A binder for this CBS domain-containing protein from Actinomycetes has to cover a largely nonpolar helical surface while accommodating the charged and polar side chains around it. Burying the nonpolar groups is favorable, but stripping water from their polar neighbors carries a cost.

The target sequence is: MRARDIAMNLPTVRPADPVARAVRLMVVNRLPGLIVVDAADRPVAVLPGTQVLRLVIPGSYQNDPTLVRTIDEVHADLFWQEPGSLTVGDCLPDGAATPATVTPDATLLEIAILMARKHSPLIAVVDRSRTLRGAITLERLLTSLAVAGPGD

The starting design is a 92-residue minibinder: SSPRERAWRRRLEEIAAEFAALVEEYRRTGRVDVRRFDAVVDEMADLLEEIQRLGDPEFKEETRGIMLRTLIFLAFLFQKRLEQEERDAANQ

The predicted pose of the binder on its target:
């Protein structure tokens, strides 16, 4: 199996998008992060869900990330008021790490290695123009491996 | 097989064994040794680059089972490392 065989069409964000939109997309779609694209749909960063939540939640909640994951829609309003002025770009570090990208021909082992080395549970699949063609989450990778079986 | 392919196969088996040992340690302690995990991942990345550059298709097919086993262990350990980091952040 190759990247093209397991890639998904996941929602993306732009640097100018409000952080609140990114949070909503990650919660609704149960995503570990989002791919950040420019106006030409080229990945410029990967926005990890844990990093976004650390920037937008009060310090008292940061000591229990499972509490953040269980925050229901009722409590989200408290956090969204504070991040309403922040953009995705504001949450990216200076000299943001090179996006974790692969071509459609990448093997699953190459994808897993890249996830681990980049510390990213999300990989962008790009064509030769570096235009986004799909994405692979760690969950998608693990699910594809469960079909393959370890002992064949 | 060539001396290079025999050396690659030994390195692949050693890497797979290191990942298996990390999985066993995780089962026993509930924790991933992050420093060892990163080192083994880097070693695997270097070896895979050599095999892709210099290896022929028959060798790649013959080692498919070791590659799959390694992939499963690596993906599992990475998932557990992320969970561990989330727990550690919560306890600070």
């Amino acid at each position: 199996m190759r990247a093209r065989d397991i890639a998904m069409n996941l929602p993306t964000v732009r640097p100018a998008d409000p952080v609140a939109r990114a949070v909503r997309l990650m919660v609704v779609n149960r995503l570990p992060g989002l791919i950040v694209v420019d106006a030409a749909d080229r990945p410029v960063a990967v926005l990890p869900g844990t990093q976004v939540l650390r920037l937008v939640i009060p310090g008292s909640y940061q000591n229990d990330p499972t509490l953040v994951r269980t925050i229901d829609e009722v409590h989200a309003d408290l956090f969204w008021q504070e991040p309403g002025s922040l953009t995705v770009g504001d949450c990216l570090p200076d000299g943001a790490a090179t996006p974790a990208t692969v071509t459609p021909d990448a093997t699953l082992l190459e994808i897993a290695i890249l996830m681990a080395r980049k510390h990213s549970p999300l990989i962008a699949v790009v064509d030769r123009s570096r235009t986004l063609r799909g994405a692979i989450t760690l969950e998608r990778l693990l699910t594809s491996l469960a079909v393959a079986g370890p002992g064949d | 097989s060539s001396p290079r392919e025999r050396a690659w196969r030994r390195r692949l088996e050693e890497i797979a064994a290191e990942f298996a040992a990390l999985v066993e340690e995780y089962r026993r302690t509930g924790r991933v040794d992050v420093r060892r995990f990163d080192a083994v991942v880097d070693e695997m990345a270097d070896l895979l680059e050599e095999i892709q550059r210099l290896g022929d298709p028959e060798f790649k097919e013959e080692t498919r089972g070791i590659m799959l086993r390694t992939l499963i262990f690596l993906a599992f350990l990475f998932q557990k490392r992320l969970e561990q980091e989330e727990r550690d952040a919560a306890n600070q």

Its second and third helices lie against the target helix spanning Leu108 to Arg117, the loop that follows, and target Leu138, Leu142 and Leu145. All structures and binding outcomes here are computed, not measured.

The first candidate carries Phe78His in the binder's third helix, where the phenyl ring nestles among target Met115, Ala116, His119, Ser120 and Leu138. Predicted affinity decreases sharply from the start, and no reliable binding mode emerges. The smaller, more polar imidazole probably cannot replace a well-buried hydrocarbon ring.

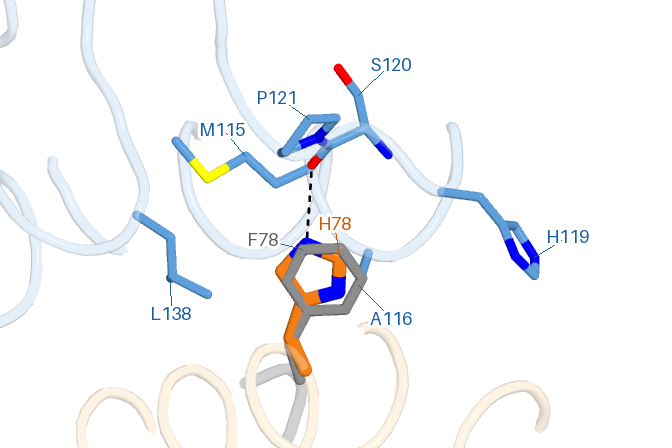
Phe78His is shown with the old side chain in gray, the new one in orange, and target residues, including Met115, His119 and Leu138, in blue. These views use one predicted model apiece and draw its polar contacts as dashes; the text goes by what most predictions agree on, which may be fewer bonds.

Ala90Leu changes a residue near the binder's C-terminus that has no consistent target contact. This candidate outperforms the start in silico by a wide margin and becomes the running best. The leucine only grazes target Arg54, and binder Leu74 loses contact with target Ile113, so the contacts do not explain the gain.

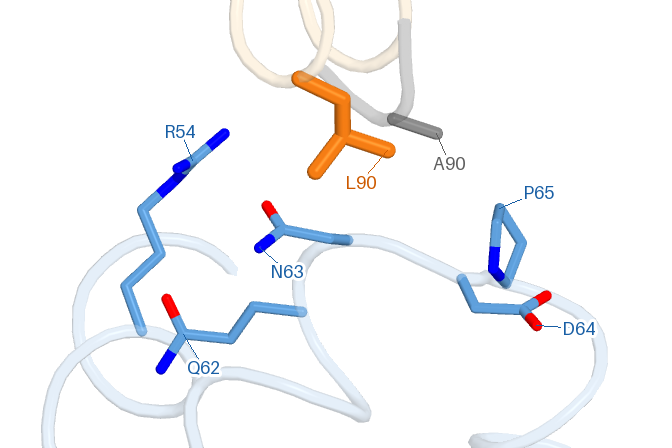
Ala90Leu is shown with target Arg54 and Gln62 through Pro65.

Arg69Ser replaces a third-helix arginine that forms a salt bridge with target Asp152. The mutation is predicted to be strongly deleterious. Serine finds no lasting partner, and although binder Arg81 gains a hydrogen bond to target His119, binder Gln52 loses its bond to target Glu110. The missing charge pair is a plausible cause.

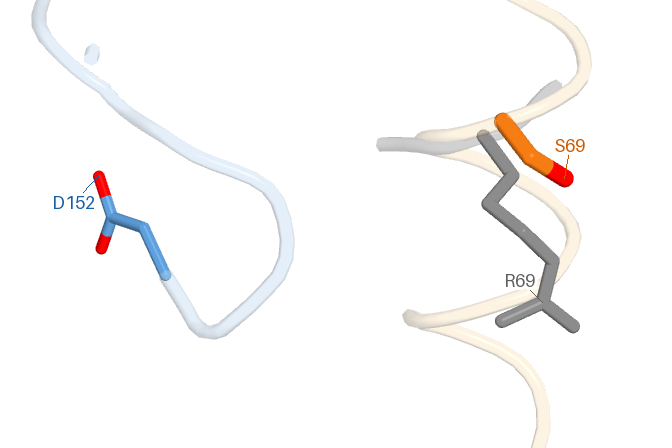
Arg69Ser is shown with target Asp152.

Late in the third helix, Glu86 rests against target Thr50. The predicted effect of Glu86Tyr is strongly negative, and the binder's placement becomes uncertain. The site may depend on the shape and reach of glutamate, which a rigid ring does not reproduce.

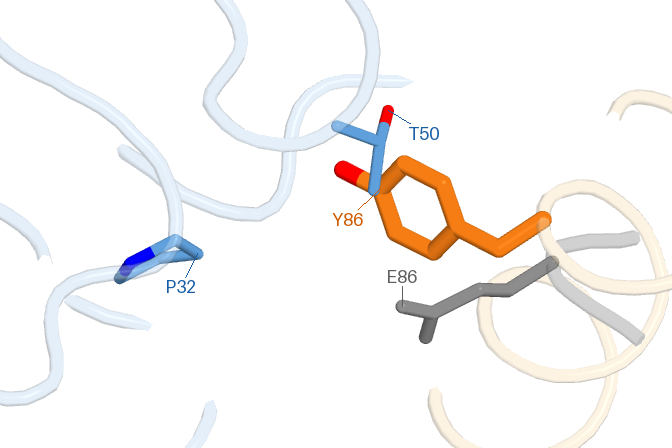
Glu86Tyr is overlaid on the earlier pose beside target Pro32 and Thr50.

Leu71Phe alters a third-helix residue lodged among target Leu108, Leu109 and Leu145. The candidate underperforms badly in silico and yields no dependable complex. Since both side chains are hydrophobic, the likely problem is that the ring is too bulky for this leucine cluster.

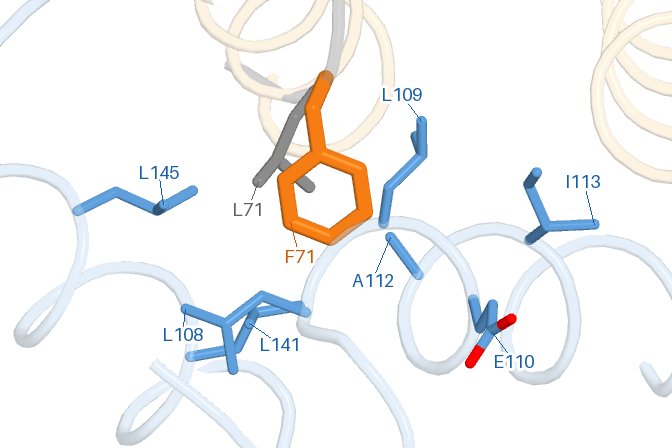
Leu71Phe is overlaid on the earlier pose near target Leu108, Leu109 and Leu145.

Glu86Asp shortens the side chain that meets target Thr50 while preserving its charge. Predicted affinity decreases steeply. Aspartate hardly reaches the threonine, which suggests that a negative charge is insufficient without the length of glutamate.

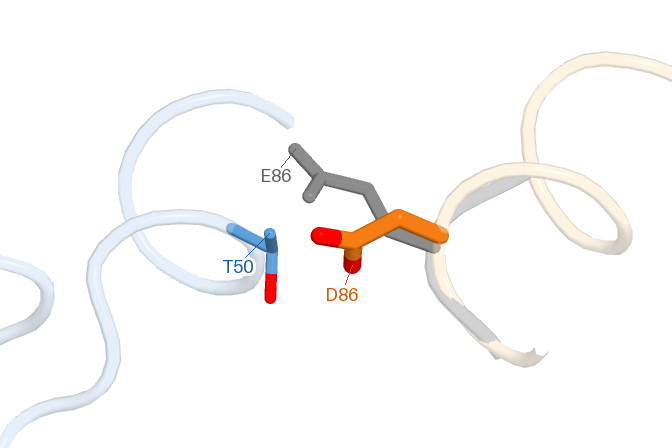
Glu86Asp is shown with target Thr50.

Leu82Val changes a third-helix residue that lies against His119 and Pro121 in the target loop. It is predicted to be very harmful, leaving the bound arrangement unresolved. Valine is shorter and branches closer to the backbone, so it probably cannot span the gap to the loop.

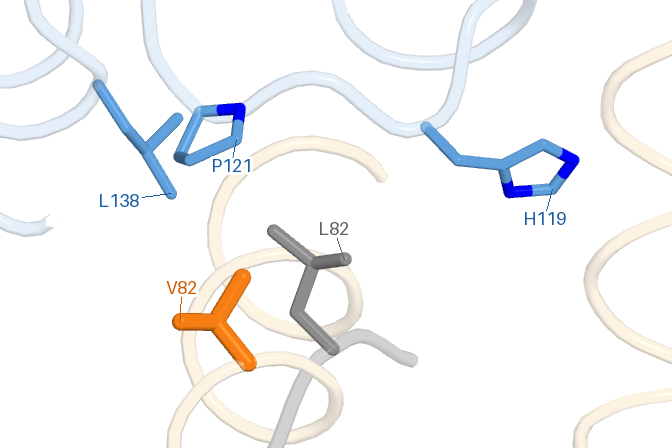
Leu82Val is shown with target His119, Pro121 and Leu138.

In the third helix, Leu68 brushes target Leu145 and Gly149 through Gly151. Leu68Pro is predicted to be neutral and is not retained. Proline makes no persistent contact, and the interface shifts. Binder Met44 replaces Leu48 against target Leu109, binder Gln52 loses its hydrogen bond, and target Arg2 pairs with binder Glu61 while nearing the like-charged binder Arg64. Proline usually strains a helix, but these gains and losses may cancel.

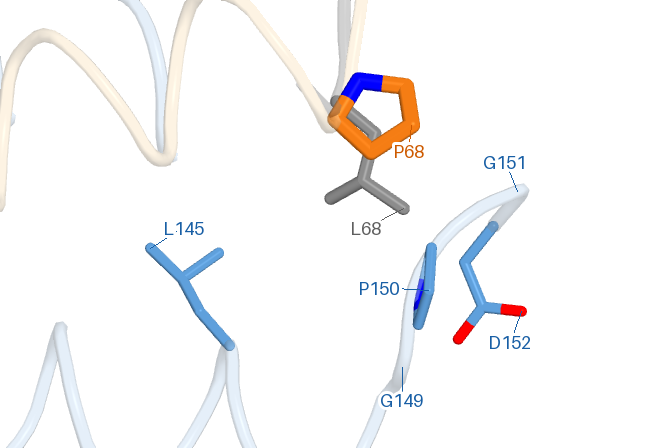
Leu68Pro is shown with target Leu145 and Gly149 through Asp152.

Phe76Tyr adds a hydroxyl to a third-helix ring that only skims target Leu142. The predicted effect is negative and large. Tyrosine keeps the same marginal contact, so the interface offers no clear explanation.

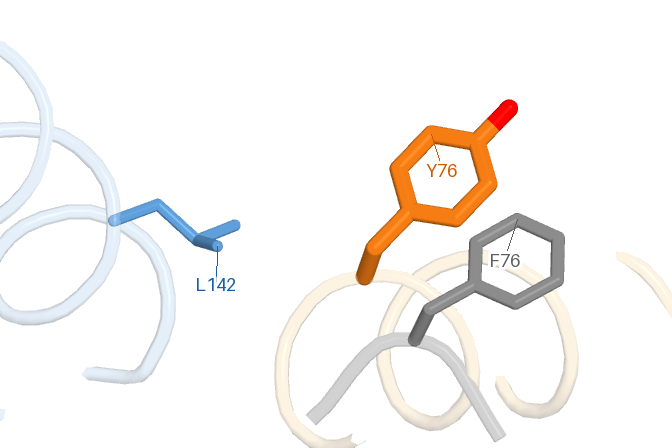
Phe76Tyr is shown with target Leu142.

On the second helix, Leu48Val alters a residue that presses against target Leu109. Predicted affinity decreases greatly, and no convincing complex forms. The contact probably requires the particular length and shape of leucine.

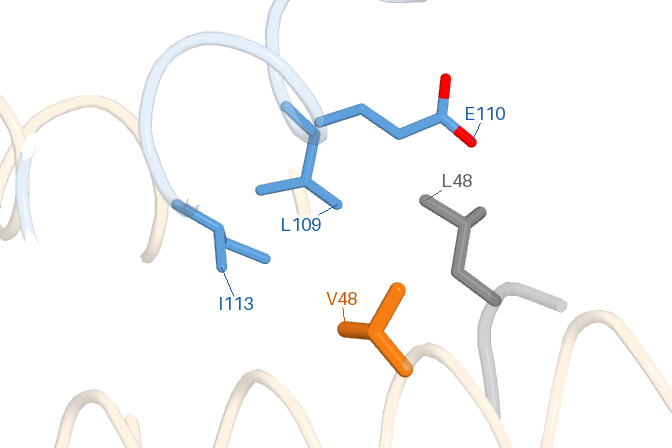
Leu48Val is shown with target Leu109, Glu110 and Ile113.

Leu74Ile moves the branch point of a third-helix side chain that sits on target Ala112. The mutation is predicted to be beneficial and joins Ala90Leu in the running best. Isoleucine keeps the alanine contact, and binder Phe78 now also reaches target Pro121. The altered shape may let the nearby ring seat more fully against the loop.

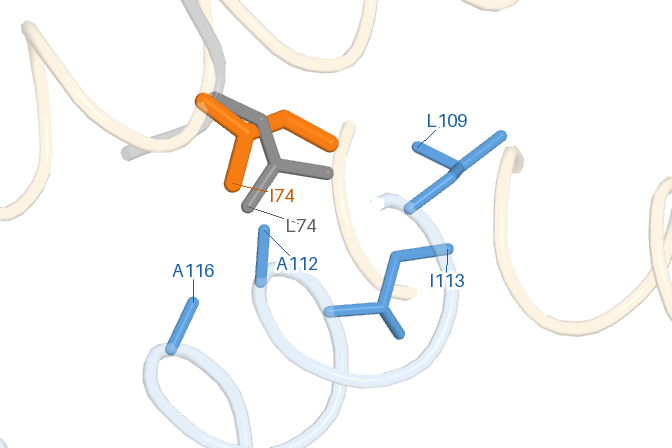
Leu74Ile is shown with target Leu109, Ala112, Ile113 and Ala116.

Ala45Glu places an acid where a second-helix methyl group meets target Arg117. It is predicted to be highly deleterious, with no trustworthy placement of the binder. Although glutamate could in principle pair with arginine, there is probably too little room at this close approach.

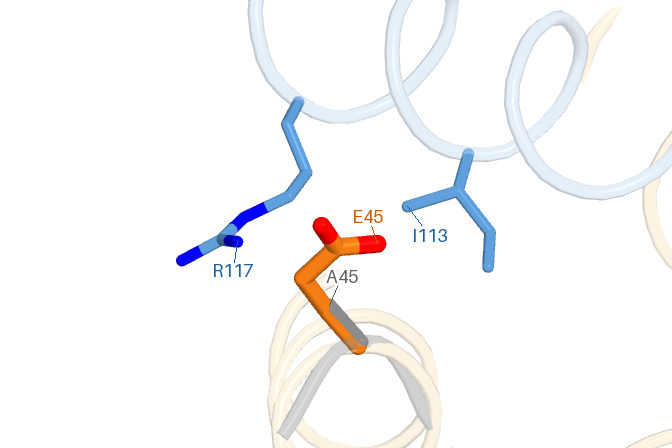
Ala45Glu is overlaid on the earlier pose beside target Ile113 and Arg117.

Glu85Leu replaces a third-helix glutamate that both touches and hydrogen-bonds to target His119. The candidate underperforms severely in silico, and its binding mode is undefined. Leucine cannot form that side-chain hydrogen bond, suggesting that this side of the histidine needs a polar partner.

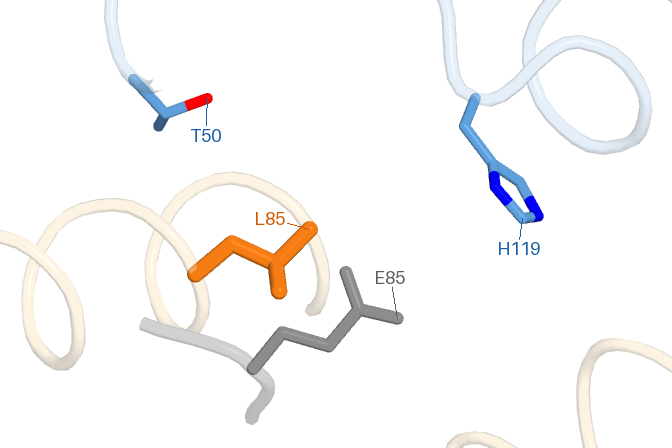
Glu85Leu is shown with target Thr50 and His119.

Leu48Phe puts an aromatic ring at the second-helix contact with target Leu109. A large decrease in predicted affinity follows, again without a well-defined complex. Because valine fares similarly, the position appears to select for fit as well as hydrophobicity.

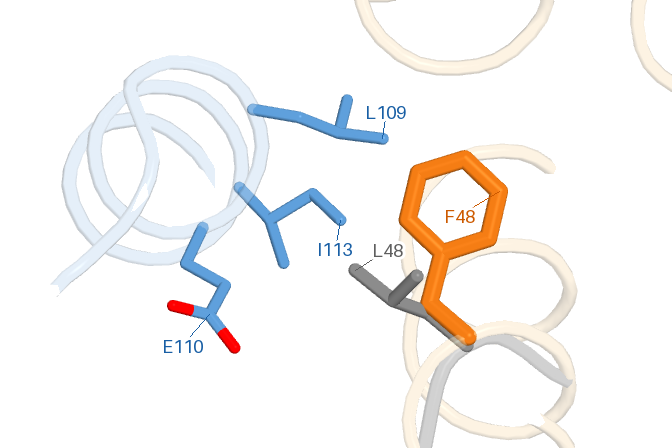
Leu48Phe is overlaid on the earlier pose near target Leu109, Glu110 and Ile113.

Ile72Ala trims a third-helix side chain in glancing contact with target Leu145. It is predicted to be harmless, and the running best stands. Alanine remains in faint contact, so the extra carbons of isoleucine seem to contribute little.

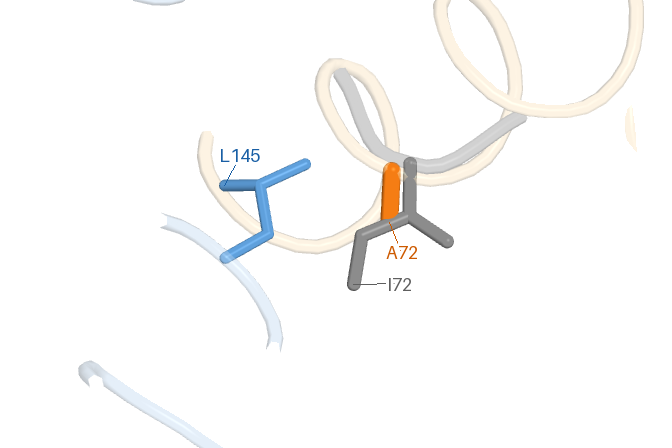
Ile72Ala is shown with target Leu145.

Leu90Ala restores the original residue near the binder's C-terminus, where leucine now lightly touches target Pro65. Predicted affinity is essentially unchanged, and leucine stays. Alanine makes the same slight contact. The large earlier gain is thus not mirrored by a loss once binder Ile74 is present, which may reflect sequence context or variability in the predictions.

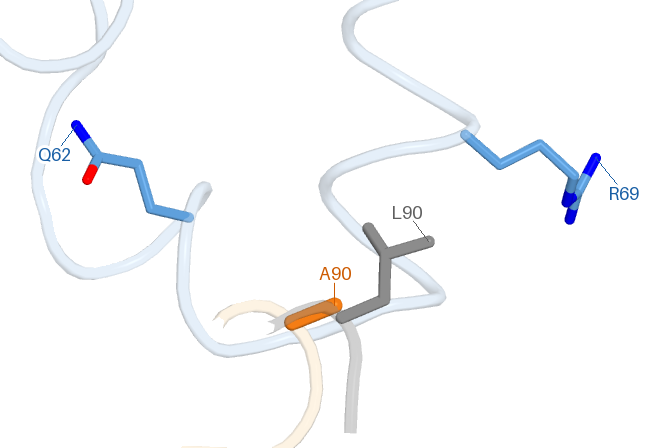
Leu90Ala is shown with target Gln62 and Arg69.

Gln52Tyr changes a second-helix residue that hydrogen-bonds to target Glu110. The predicted effect is neutral, and the mutation is not carried forward. Tyrosine hydrogen-bonds to target Thr107 instead and lies against both that residue and Glu110, apparently an even exchange.

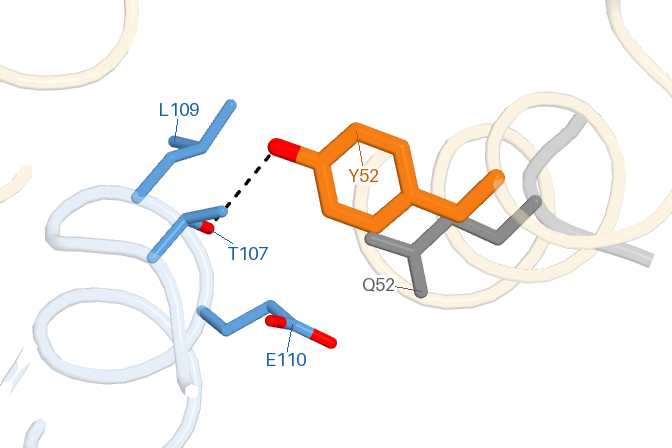
Gln52Tyr is shown with target Thr107, Leu109 and Glu110.

Leu71Val places a smaller side chain at the contact with target Leu108, Leu109 and Leu145. In silico, the candidate roughly matches the running best and does not replace it. Valine preserves these contacts, and binder Ile72 settles more firmly on target Leu145. Taken with the phenylalanine result, this suggests that the cluster absorbs a small loss of volume more readily than added bulk.

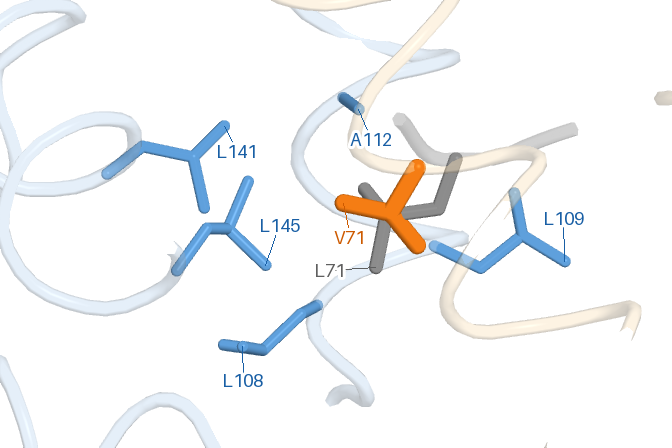
Leu71Val is shown with target Leu108, Leu109, Ala112, Leu141 and Leu145.

The best design overall is Leu74Ile/Ala90Leu, which far outperforms the start in silico and has a confidently modelled interface. Its sequence is: SSPRERAWRRRLEEIAAEFAALVEEYRRTGRVDVRRFDAVVDEMADLLEEIQRLGDPEFKEETRGIMLRTLIFIAFLFQKRLEQEERDALNQ

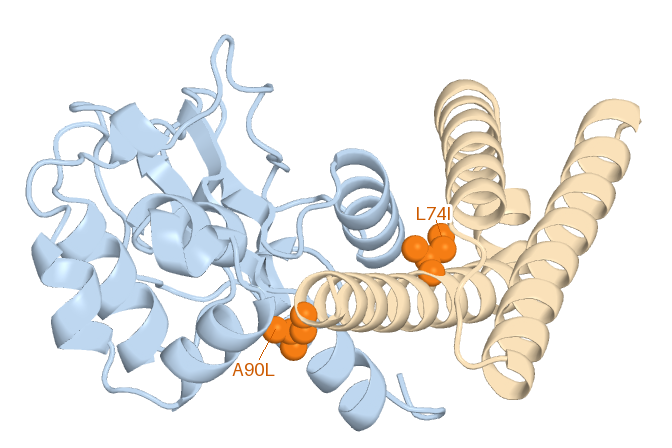
The final complex is shown with the target in pale blue, the binder in pale orange, and binder Ile74 and Leu90 as orange spheres.

The predictions favor a closely fitted hydrophobic core on the binder's second and third helices. Phe78 supplies a nonpolar ring where the target helix meets its loop, Leu82 reaches target His119 and Pro121, and Leu48 covers target Leu109 better than a smaller or larger residue does. Binder position 71 takes an aliphatic side chain, either leucine or valine, position 74 prefers isoleucine to leucine over target Ala112, and position 45 suits a small alanine against target Arg117.

Around this core, the predictions favor glutamate at binder position 85 for target His119 and at position 86, near target Thr50. They also favor keeping binder Arg69 and Phe76, although neither is a firm contact in the final complex. Binder positions 52, 68 and 72 tolerate the mutations tried, and the contribution of Leu90 remains uncertain. The binder changes to avoid are aromatic bulk at 48, 71 or 86, shorter side chains at 48, 69, 82 or 86, more polar rings at 76 or 78, glutamate at 45, and loss of the hydrogen-bonding group at 85.